The target is the putative monooxygenase YcnE, or possibly one domain of it, with the sequence: MIKIIAKNFVKKDKIEEVLKLSKELVEATVKEEGCISYEMYQDVKDNTILTMIETWENKETLTLHSQSEHFQRIVPTMSVFMEKPTEMNVYNKVL

The starting binder is an antibody Fv with the sequence: VH: EVQLQQSGVELVRAGSSVKMSCKASGYTFTKYFMNWVKQRPGQGLEWIGYNDPLIDTITYNEKFKGKTTLTVDKSSNTAYMQLRSLTSEDSAVYFCARANIFPGPGYLEYWGQGTTLTVSS VL: DIQMTQIPSSLSASLGDRVSISCRASQDIYKNVNWYQQKPDGTIKLLIYFASSLQSGVPSRFSGSGSGTDYSLTISNLEQEDIATYFCQQLFKVPLTFGGGTKLEIK

Co-folded model of the target and the binder:
Amino acid sequence: MIKIIAKNFVKKDKIEEVLKLSKELVEATVKEEGCISYEMYQDVKDNTILTMIETWENKETLTLHSQSEHFQRIVPTMSVFMEKPTEMNVYNKVL
Amino acid sequence: EVQLQQSGVELVRAGSSVKMSCKASGYTFTKYFMNWVKQRPGQGLEWIGYNDPLIDTITYNEKFKGKTTLTVDKSSNTAYMQLRSLTSEDSAVYFCARANIFPGPGYLEYWGQGTTLTVSS
Amino acid sequence: DIQMTQIPSSLSASLGDRVSISCRASQDIYKNVNWYQQKPDGTIKLLIYFASSLQSGVPSRFSGSGSGTDYSLTISNLEQEDIATYFCQQLFKVPLTFGGGTKLEIK
């Protein structure tokens, strides 16, 4: 079981556009085999920081997610609205 | 100052194997994908596959899956490509290219200088 | 597999000209197109990502456009240093695929 924390730094004037695209991404991603959870959170102190918190069964299902039609259609569009590259951390579940 | 330094020219016999390297510097090696691309003389570019050193996975172009082995050594920030059962069709320049995690593994932002492989009969 | 048809295969133009290179995908790729420049010494660099976004450090005389299946790279005010081979690439679906390339020469 793998946990992903992907912190996105959104351009100030693009927050609503990223939320709209992220909603579509979440709705498609939760239907994927091996997706345990896929939820976006907004930082309480800085509303331009939108963090995707994900749980995947294994490395193989995470890899297939990154290659999926909805990922490749939506994520590059959102990337144009970012101030800087996404910070991503990957965790194994240990408890 | 991202740099991808590839190993030198290879002249090898048909039927043998070769292992070439791509040493990365100027960034955190495990945060990016490492792709490999083939270019035959006078021909276009063919994608071979990539390593994801963060989660230790490999994605191959099916065309190259039996021909190539892609590995990484995280302690030396080096990616390797081994080619086996070499034929004249394997004579090419081989590039490594770093992809950003976003927008995805095909965003080939930085390229190595290429390694020329010549396969003799 | 997604085929990328790149036209023309070669191009000759004068300094200061405006040239365009086209790339057609065999299916909709939702702007998942990059453009690369390969200099005569063999070095490759990214010019344009996501169909129209300019890579950092690339001169603004380079621009990209398109949607759906049809994409183009435009070079305005052509300079001597623009002598190169240009490749489009789709990154929508594995396997990643490239156009056949366009060799640009300046007469």
């Amino acid at each position: 079981m793998i946990k992903i924390i992907a912190k996105n730094f959104v351009k100030k004037d693009k927050i609503e556009e990223v939320l709209k695209l992220s909603k579509e991404l979440v709705e498609a991603t939760v239907k994927e085999e091996g997706c345990i959870s896929y939820e976006m959170y907004q930082d309480v102190k800085d509303n331009t920081i939108l963090t995707m918190i994900e749980t995947w069964e294994n490395k193989e299902t995470l890899t297939l997610h990154s290659q999926s039609e909805h990922f490749q259609r939506i994520v590059p569009t959102m990337s144009v609205f970012m101030e800087k590259p996404t910070e991503m951390n990957v965790y194994n579940k240990v408890l | 100052e991202v740099q991808l330094q590839q190993s030198g020219v290879e002249l090898v016999r048909a039927g043998s194997s070769v292992k070439m390297s791509c040493k990365a510097s100027g960034y955190t090696f495990t945060k990016y994908f490492m792709n490999w691309v083939k270019q035959r003389p006078g021909q276009g570019l063919e994608w071979i596959g990539y390593n994801d050193p963060l989660i230790d996975t490999i994605t191959y172009n099916e065309k190259f899956k039996g021909k190539t082995t892609l590995t990484v050594d995280k302690s030396s920030n080096t990616a390797y490509m081994q080619l086996r059962s070499l034929t004249s069709e394997d004579s090419a320049v081989y590039f490594c290219a770093r992809a950003n995690i976003f927008p995805g593994p095909g965003y080939l932002e930085y390229w190595g200088q290429g390694t020329t492989l010549t396969v003799s009969s | 597999d997604i085929q990328m048809t790149q036209i023309p295969s070669s191009l000759s133009a004068s300094l200061g000209d405006r040239v365009s290179i086209s790339c057609r995908a065999s299916q909709d790729i939702y702007k998942n197109v990059n453009w690369y420049q390969q200099k005569p010494d063999g070095t490759i660099k990214l010019l344009i990502y996501f169909a129209s976004s300019l890579q950092s450090g690339v001169p603004s005389r380079f621009s990209g456009s398109g949607s759906g299946t049809d994409y183009s790279l435009t070079i305005s005010n052509l300079e001597q240093e623009d002598i190169a081979t240009y490749f489009c690439q789709q990154l929508f679906k594995v396997p990643l695929t490239f156009g056949g390339g366009t060799k640009l020469e300046i007469k």

The site comprises a helical stretch of the target from Lys59 to Val80, together with Thr86 in a loop and Met88 and Val90 on a strand. At the outset, CDR-H2 lies against Lys59, Leu62, Gln67 and Val90, CDR-H3 against Val75, Pro76, Thr86 and Met88, and the light chain along the helical surface from Gln67 to Val80. Numbering is sequential along each chain; binder residues are marked VH or VL, and unmarked residues belong to the target. All structures and binding outcomes are computed predictions, with no experimental measurement behind them. Each design is built on the best one so far, the incumbent, and compared with it.

With VH I55E/P103W, binding is expected to decrease sharply relative to the incumbent. VH Ile55 in CDR-H2 packs against Lys59 and Leu62, and VH Pro103 in CDR-H3 against Pro76. The variant has no reliable pose, so the cost of a charge on the first surface cannot be separated from that of a bulky indole on the second.

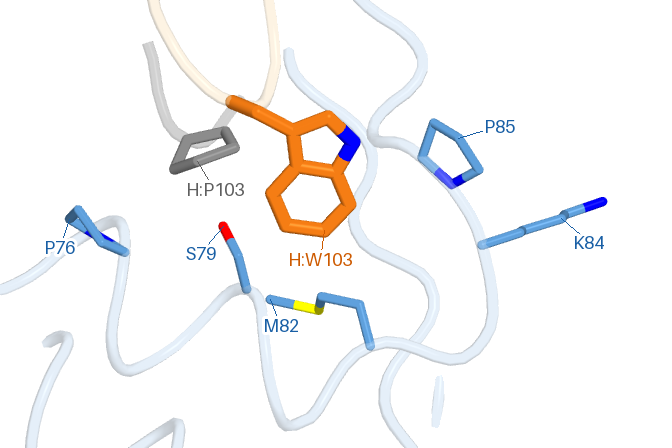
VH P103W laid onto the earlier pose near Pro76, Ser79, Met82, Lys84 and Pro85, with the old side chain gray, the new one orange and target residues blue. Each close-up shows one of several predicted models, with close polar atoms joined by dashes; the text follows the consensus of the predictions, so the two can differ.

Grafting VL F92N onto the incumbent is predicted to loosen its grip greatly. The CDR-L3 phenylalanine rests on Glu69, Gln72 and Arg73, and with asparagine the complex cannot be modelled with confidence. Although these target residues are polar, their methylene groups probably offer a surface that a ring covers better than a small amide.

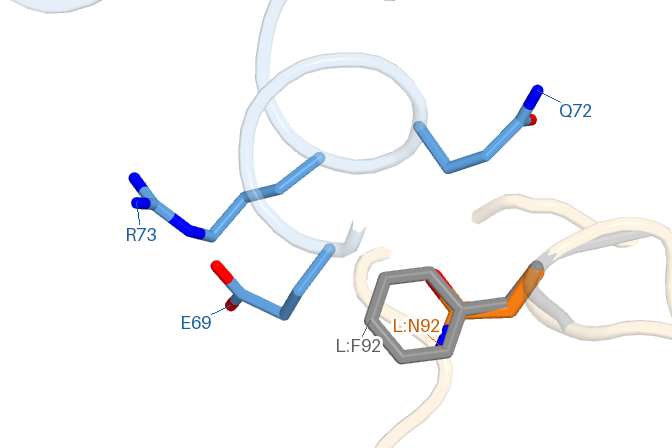
VL F92N laid onto the earlier pose beside Glu69, Gln72 and Arg73.

For VL S53L, predicted affinity stays about level. Serine at this CDR-L2 position only grazes Val80, and leucine does the same, so the extra hydrophobic bulk finds little use. The mutation is not kept.

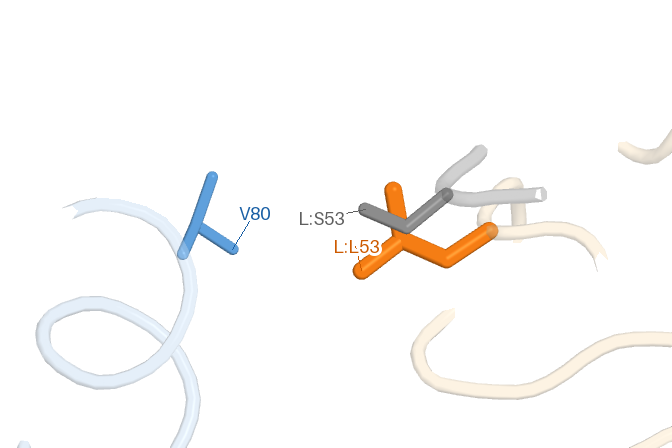
VL S53L beside Val80.

Once VL L91H/F92W is introduced, binding is expected to fall far below that of the incumbent. VL Leu91 makes only marginal contact with Gln72, next to the ring of VL Phe92. No dependable pose emerges; two new rings side by side may crowd CDR-L3, but neither mutation can be singled out.

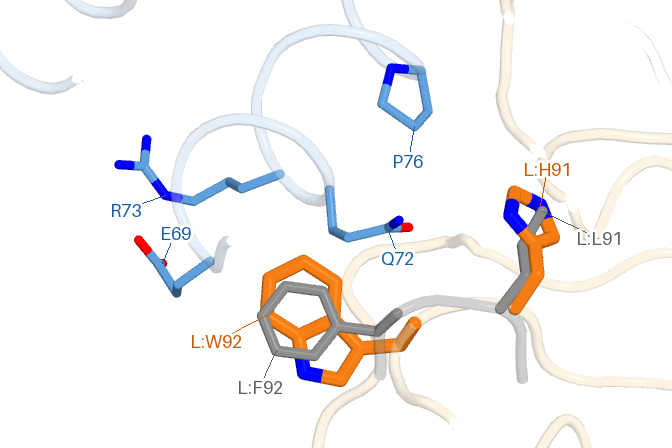
VL L91H/F92W with Glu69, Gln72, Arg73 and Pro76.

Adding VH P103F improves the modelled grip, and this design becomes the incumbent. Whereas proline packs only on Pro76, phenylalanine extends to Ser79 and Val80, and its backbone hydrogen-bonds to Gln72. The backbone of VH Phe102 now bonds to Ser79 while its ring trades Val75 for Pro85. VL Asn32 gains a further bond to Gln72, and VL Val94 leaves Gln67. Wider nonpolar coverage and release from the constraints of proline plausibly both contribute.

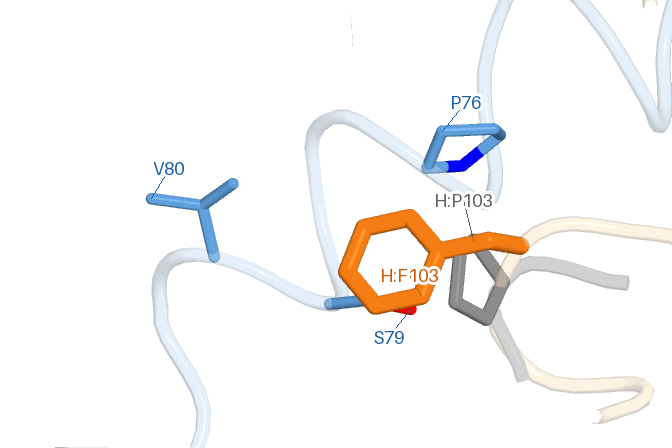
VH P103F with Pro76, Ser79 and Val80.

For VH I55L with VL F50L, predicted affinity rises, and both mutations are carried forward. VH Leu55 keeps the packing on Lys59 and Leu62, while VL Leu50 in CDR-L2 retains Pro76 but gives up Thr77 and Val80. Elsewhere, VH Phe102 moves from Pro85 to Met88, and VL Lys93 forms a salt bridge with Glu69. Neither mutated residue adds a contact, so the benefit may be indirect and cannot be assigned to one of them.

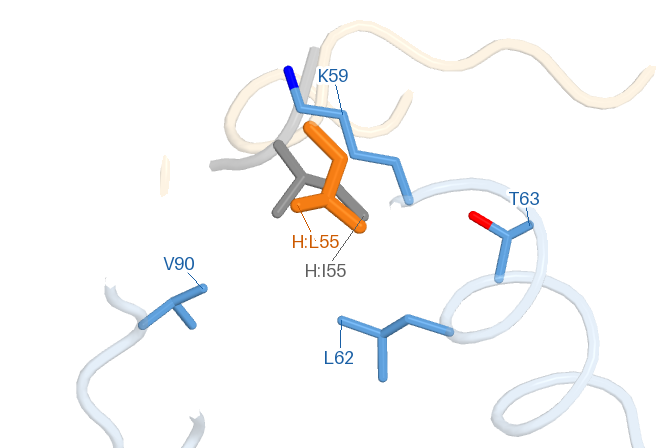
VH I55L with Lys59, Leu62, Thr63 and Val90.

With VL Y49K/L91D, binding is expected to decrease steeply. Framework residue VL Tyr49 just brushes Val80, as VL Leu91 does Gln72, and the variant yields no trustworthy pose. Such light contacts hardly explain the result, although charges at these positions might disturb the packing of the Fv itself.

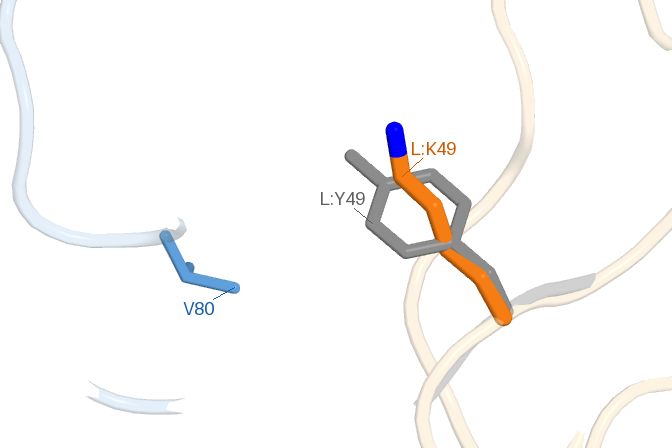
VL Y49K laid onto the earlier pose near Val80.

Grafting on VL S53Y is predicted to tighten the grip, giving a new incumbent. The serine has no steady contact with the target in this background, whereas tyrosine packs on Val80. Its long, flat side chain appears to span a gap that leucine did not close earlier.

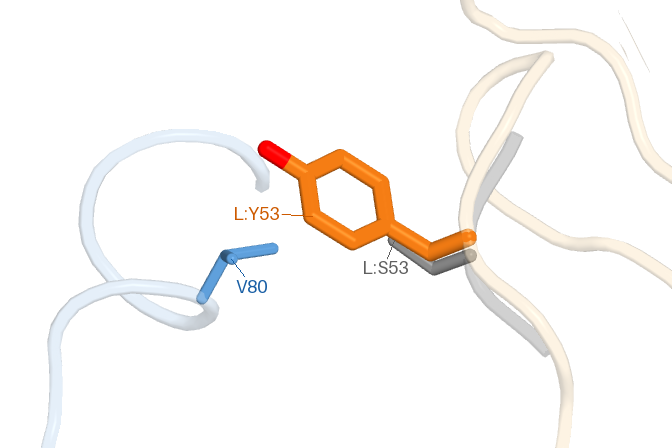
VL S53Y beside Val80.

For VH G104T with VL L50F, predicted affinity falls sharply. Threonine packs on Gln72 and Pro76, where the CDR-H3 glycine only skimmed Phe71 and Gln72, and the restored VL Phe50 regains Thr77 and Val80. However, VH Phe103 loses its bond to Gln72 and its packing on Pro76 and Val80. The new contacts seem to come at the expense of more valuable ones.

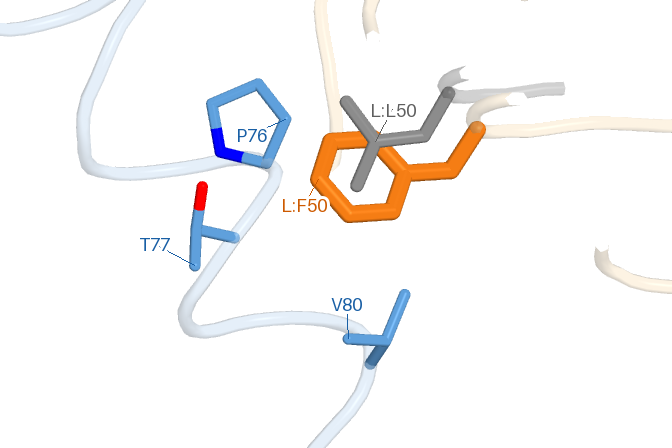
VL L50F with Pro76, Thr77 and Val80.

Once VL N32D is made, binding is expected to weaken greatly. The CDR-L1 asparagine packs against Gln72 and hydrogen-bonds to both its backbone and its side chain; with aspartate, no convincing pose is found. The two residues are nearly identical in shape, which suggests that the amide's hydrogen-bond donor is needed, or that a charge is poorly tolerated here.

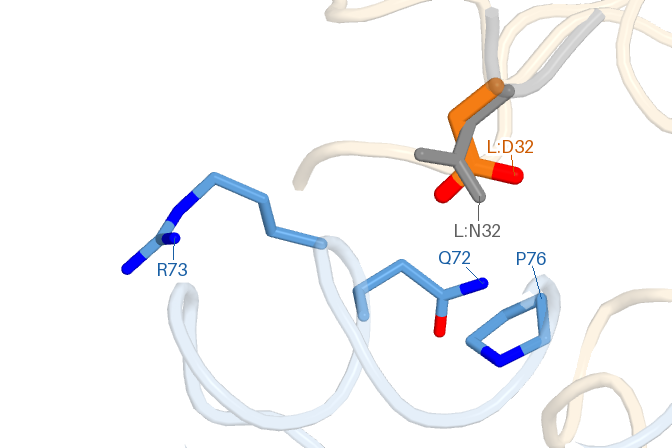
VL N32D laid onto the earlier pose near Gln72, Arg73 and Pro76.

Adding VH G104T with VL I29V loosens the modelled grip considerably. Neither isoleucine nor valine at VL position 29 touches the target consistently. The threonine again meets Gln72 and Pro76, while the backbone bonds from VH Phe102 to Ser79 and from VH Phe103 to Gln72 disappear, along with the latter ring's contact with Val80.

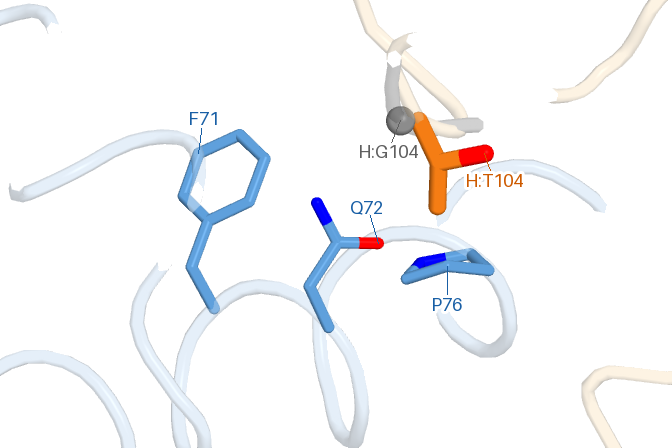
VH G104T with Phe71, Gln72 and Pro76.

For VH F102Y with VL L50F, predicted affinity falls. The tyrosine keeps the bond to Ser79 and the packing on Thr86, and adds a bond to the Thr86 backbone, but exchanges Met88 for Pro85. VL Phe50 adds contact with Thr77. Either mutation could be responsible, and the extra hydrogen bond does not rescue the pair.

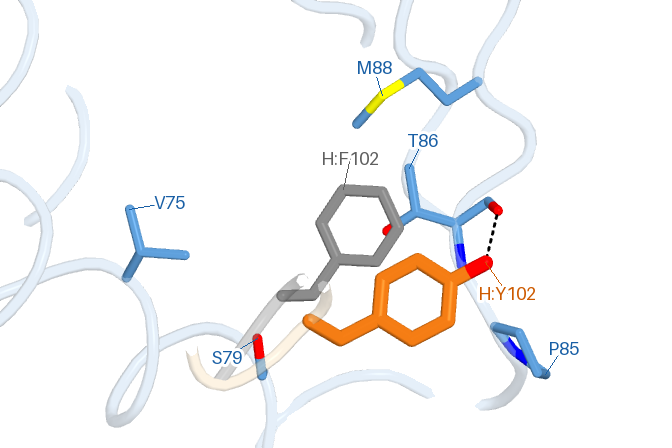
VH F102Y with Val75, Ser79, Pro85, Thr86 and Met88.

With VL F92W alone, binding is expected to decrease markedly. Tryptophan covers Glu69, Gln72 and Arg73 just as phenylalanine does, but VL Tyr30 loses Arg73, and VL Asn32 loses both its packing on Gln72 and its bond to that residue's backbone. The larger ring apparently displaces its CDR-L1 neighbours. Together with the asparagine result, this points to a narrow range of acceptable sizes.

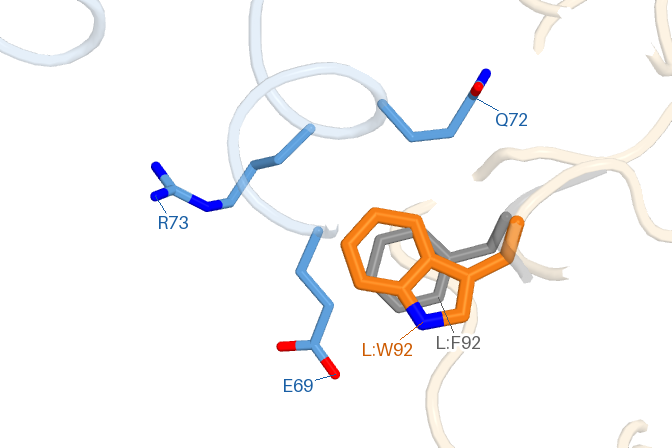
VL F92W with Glu69, Gln72 and Arg73.

Grafting on VH G104T by itself is predicted to loosen the grip severely. Threonine packs on Gln72, but the backbone bonds of VH Phe102 and VH Phe103 are lost, as is the latter's contact with Val80. This mutation is thus sufficient for a large loss without either earlier partner. Glycine probably provides the room or backbone freedom that seats the two rings.

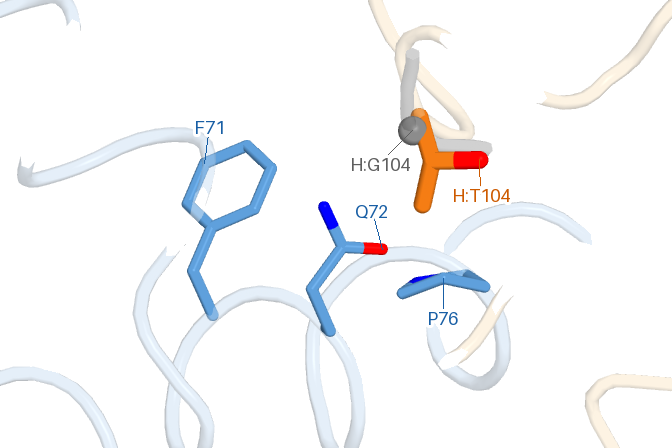
VH G104T with Phe71, Gln72 and Pro76.

For VH L55D, predicted affinity drops steeply. Leucine packs on Lys59 and Leu62, whereas the aspartate variant has no reliable pose. An acid might seem a natural partner for lysine, but this position more likely uses the lysine's aliphatic stem and the adjacent leucine as a hydrophobic patch. The earlier design with glutamate here fits that reading.

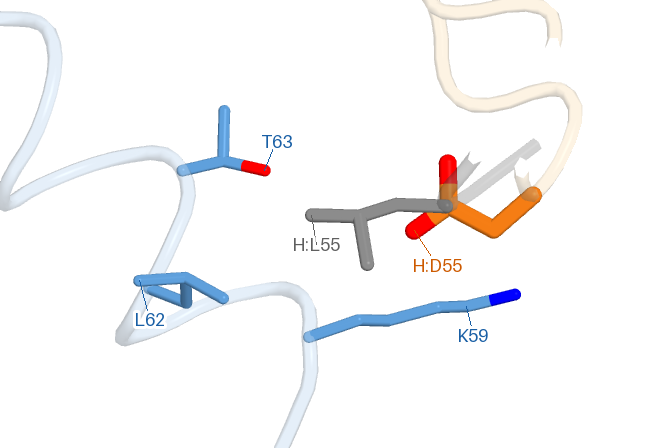
VH L55D laid onto the earlier pose near Lys59, Leu62 and Thr63.

Once VL Y53V is introduced, binding is expected to fall well below that of the incumbent. Valine loses the tyrosine's contact with Val80, VH Phe103 also leaves Val80, and VH Phe102 loses Ser79 and Met88. Hydrophobicity without reach seems insufficient, and the tyrosine may also help hold CDR-H3 in place.

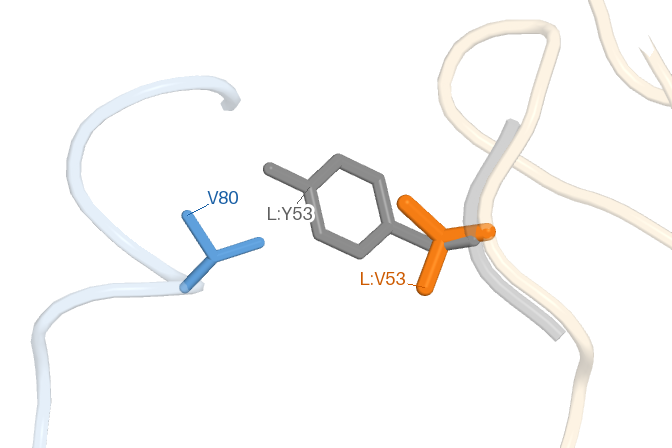
VL Y53V beside Val80.

Adding VH F103I weakens the modelled grip. Isoleucine preserves the backbone bond to Gln72 and the packing on Pro76, but falls short of Ser79 and Val80. The bond from VH Phe102 to Ser79 and the packing of VL Asn32 on Gln72 are lost too. The advantage of phenylalanine therefore seems to involve the ring itself, beyond the removal of proline.

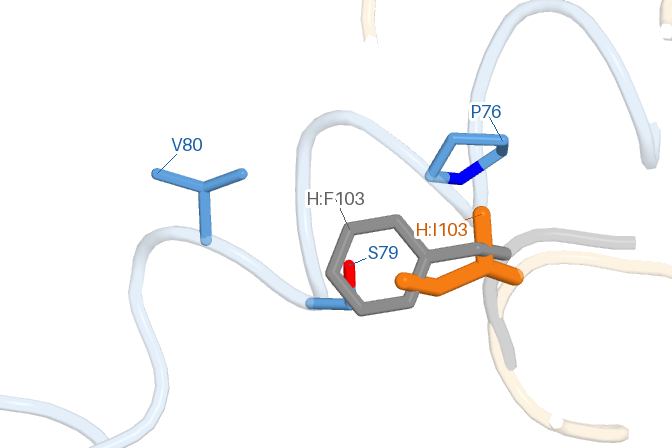
VH F103I with Pro76, Ser79 and Val80.

For VH I101M, predicted affinity stays about level. Isoleucine and methionine both pack on Met88, suggesting that this CDR-H3 position accepts either a branched or a flexible nonpolar side chain. The incumbent is retained.

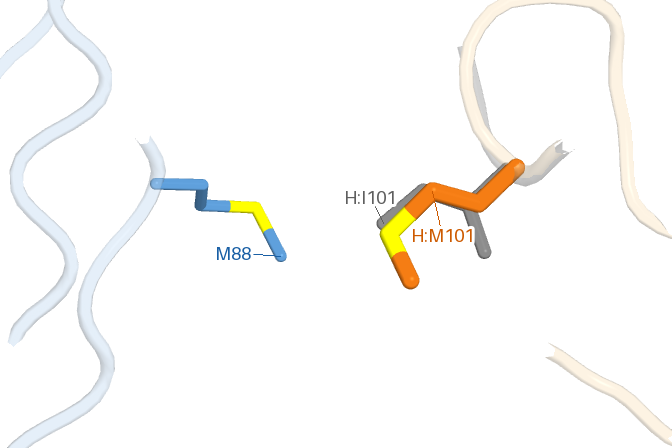
VH I101M beside Met88.

The best design overall carries VH I55L/P103F and VL F50L/S53Y. It has a confidently modelled interface and is predicted to bind far better than the starting Fv. Its sequence is: VH: EVQLQQSGVELVRAGSSVKMSCKASGYTFTKYFMNWVKQRPGQGLEWIGYNDPLLDTITYNEKFKGKTTLTVDKSSNTAYMQLRSLTSEDSAVYFCARANIFFGPGYLEYWGQGTTLTVSS VL: DIQMTQIPSSLSASLGDRVSISCRASQDIYKNVNWYQQKPDGTIKLLIYLASYLQSGVPSRFSGSGSGTDYSLTISNLEQEDIATYFCQQLFKVPLTFGGGTKLEIK

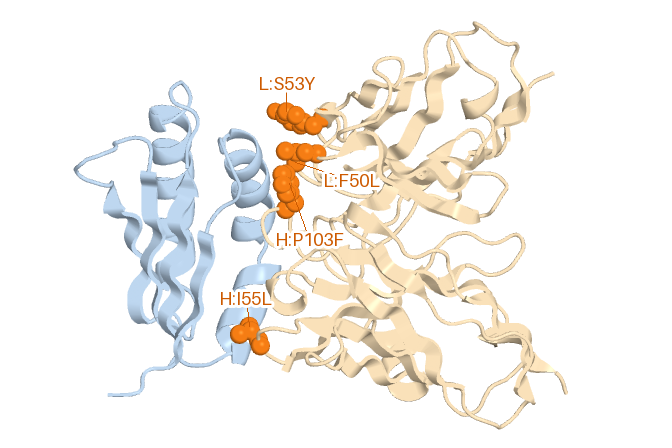
The final complex, with the target pale blue, the binder pale orange and side chains that differ from the start as orange spheres.

Against this target, the predictions favor aromatic coverage of Pro76, Ser79 and Val80, supplied by phenylalanine at VH 103 and tyrosine at VL 53. Glycine at VH 104 appears to let CDR-H3 make its backbone bonds to Gln72 and Ser79. Gln72 is further held by the neutral amide of VL Asn32, the backbone of VL Leu91 and the ring of VL Phe92, which also covers Glu69 and Arg73. Nonpolar side chains suit the remaining patches: leucine at VH 55 for Lys59 and Leu62, isoleucine or methionine at VH 101 for Met88, and, on less direct evidence, phenylalanine at VH 102 and leucine at VL 50. The bonds from VH Tyr50 and VH Thr59 to Gln67 persist but remain untested.

The predictions disfavor acids at VH 55 and VL 32, threonine at VH 104, shorter aliphatic replacements for the rings at VH 103 and VL 53, and either asparagine or tryptophan at VL 92. Above all, they favor added contacts that leave the existing bonds to Gln72 and Ser79 intact.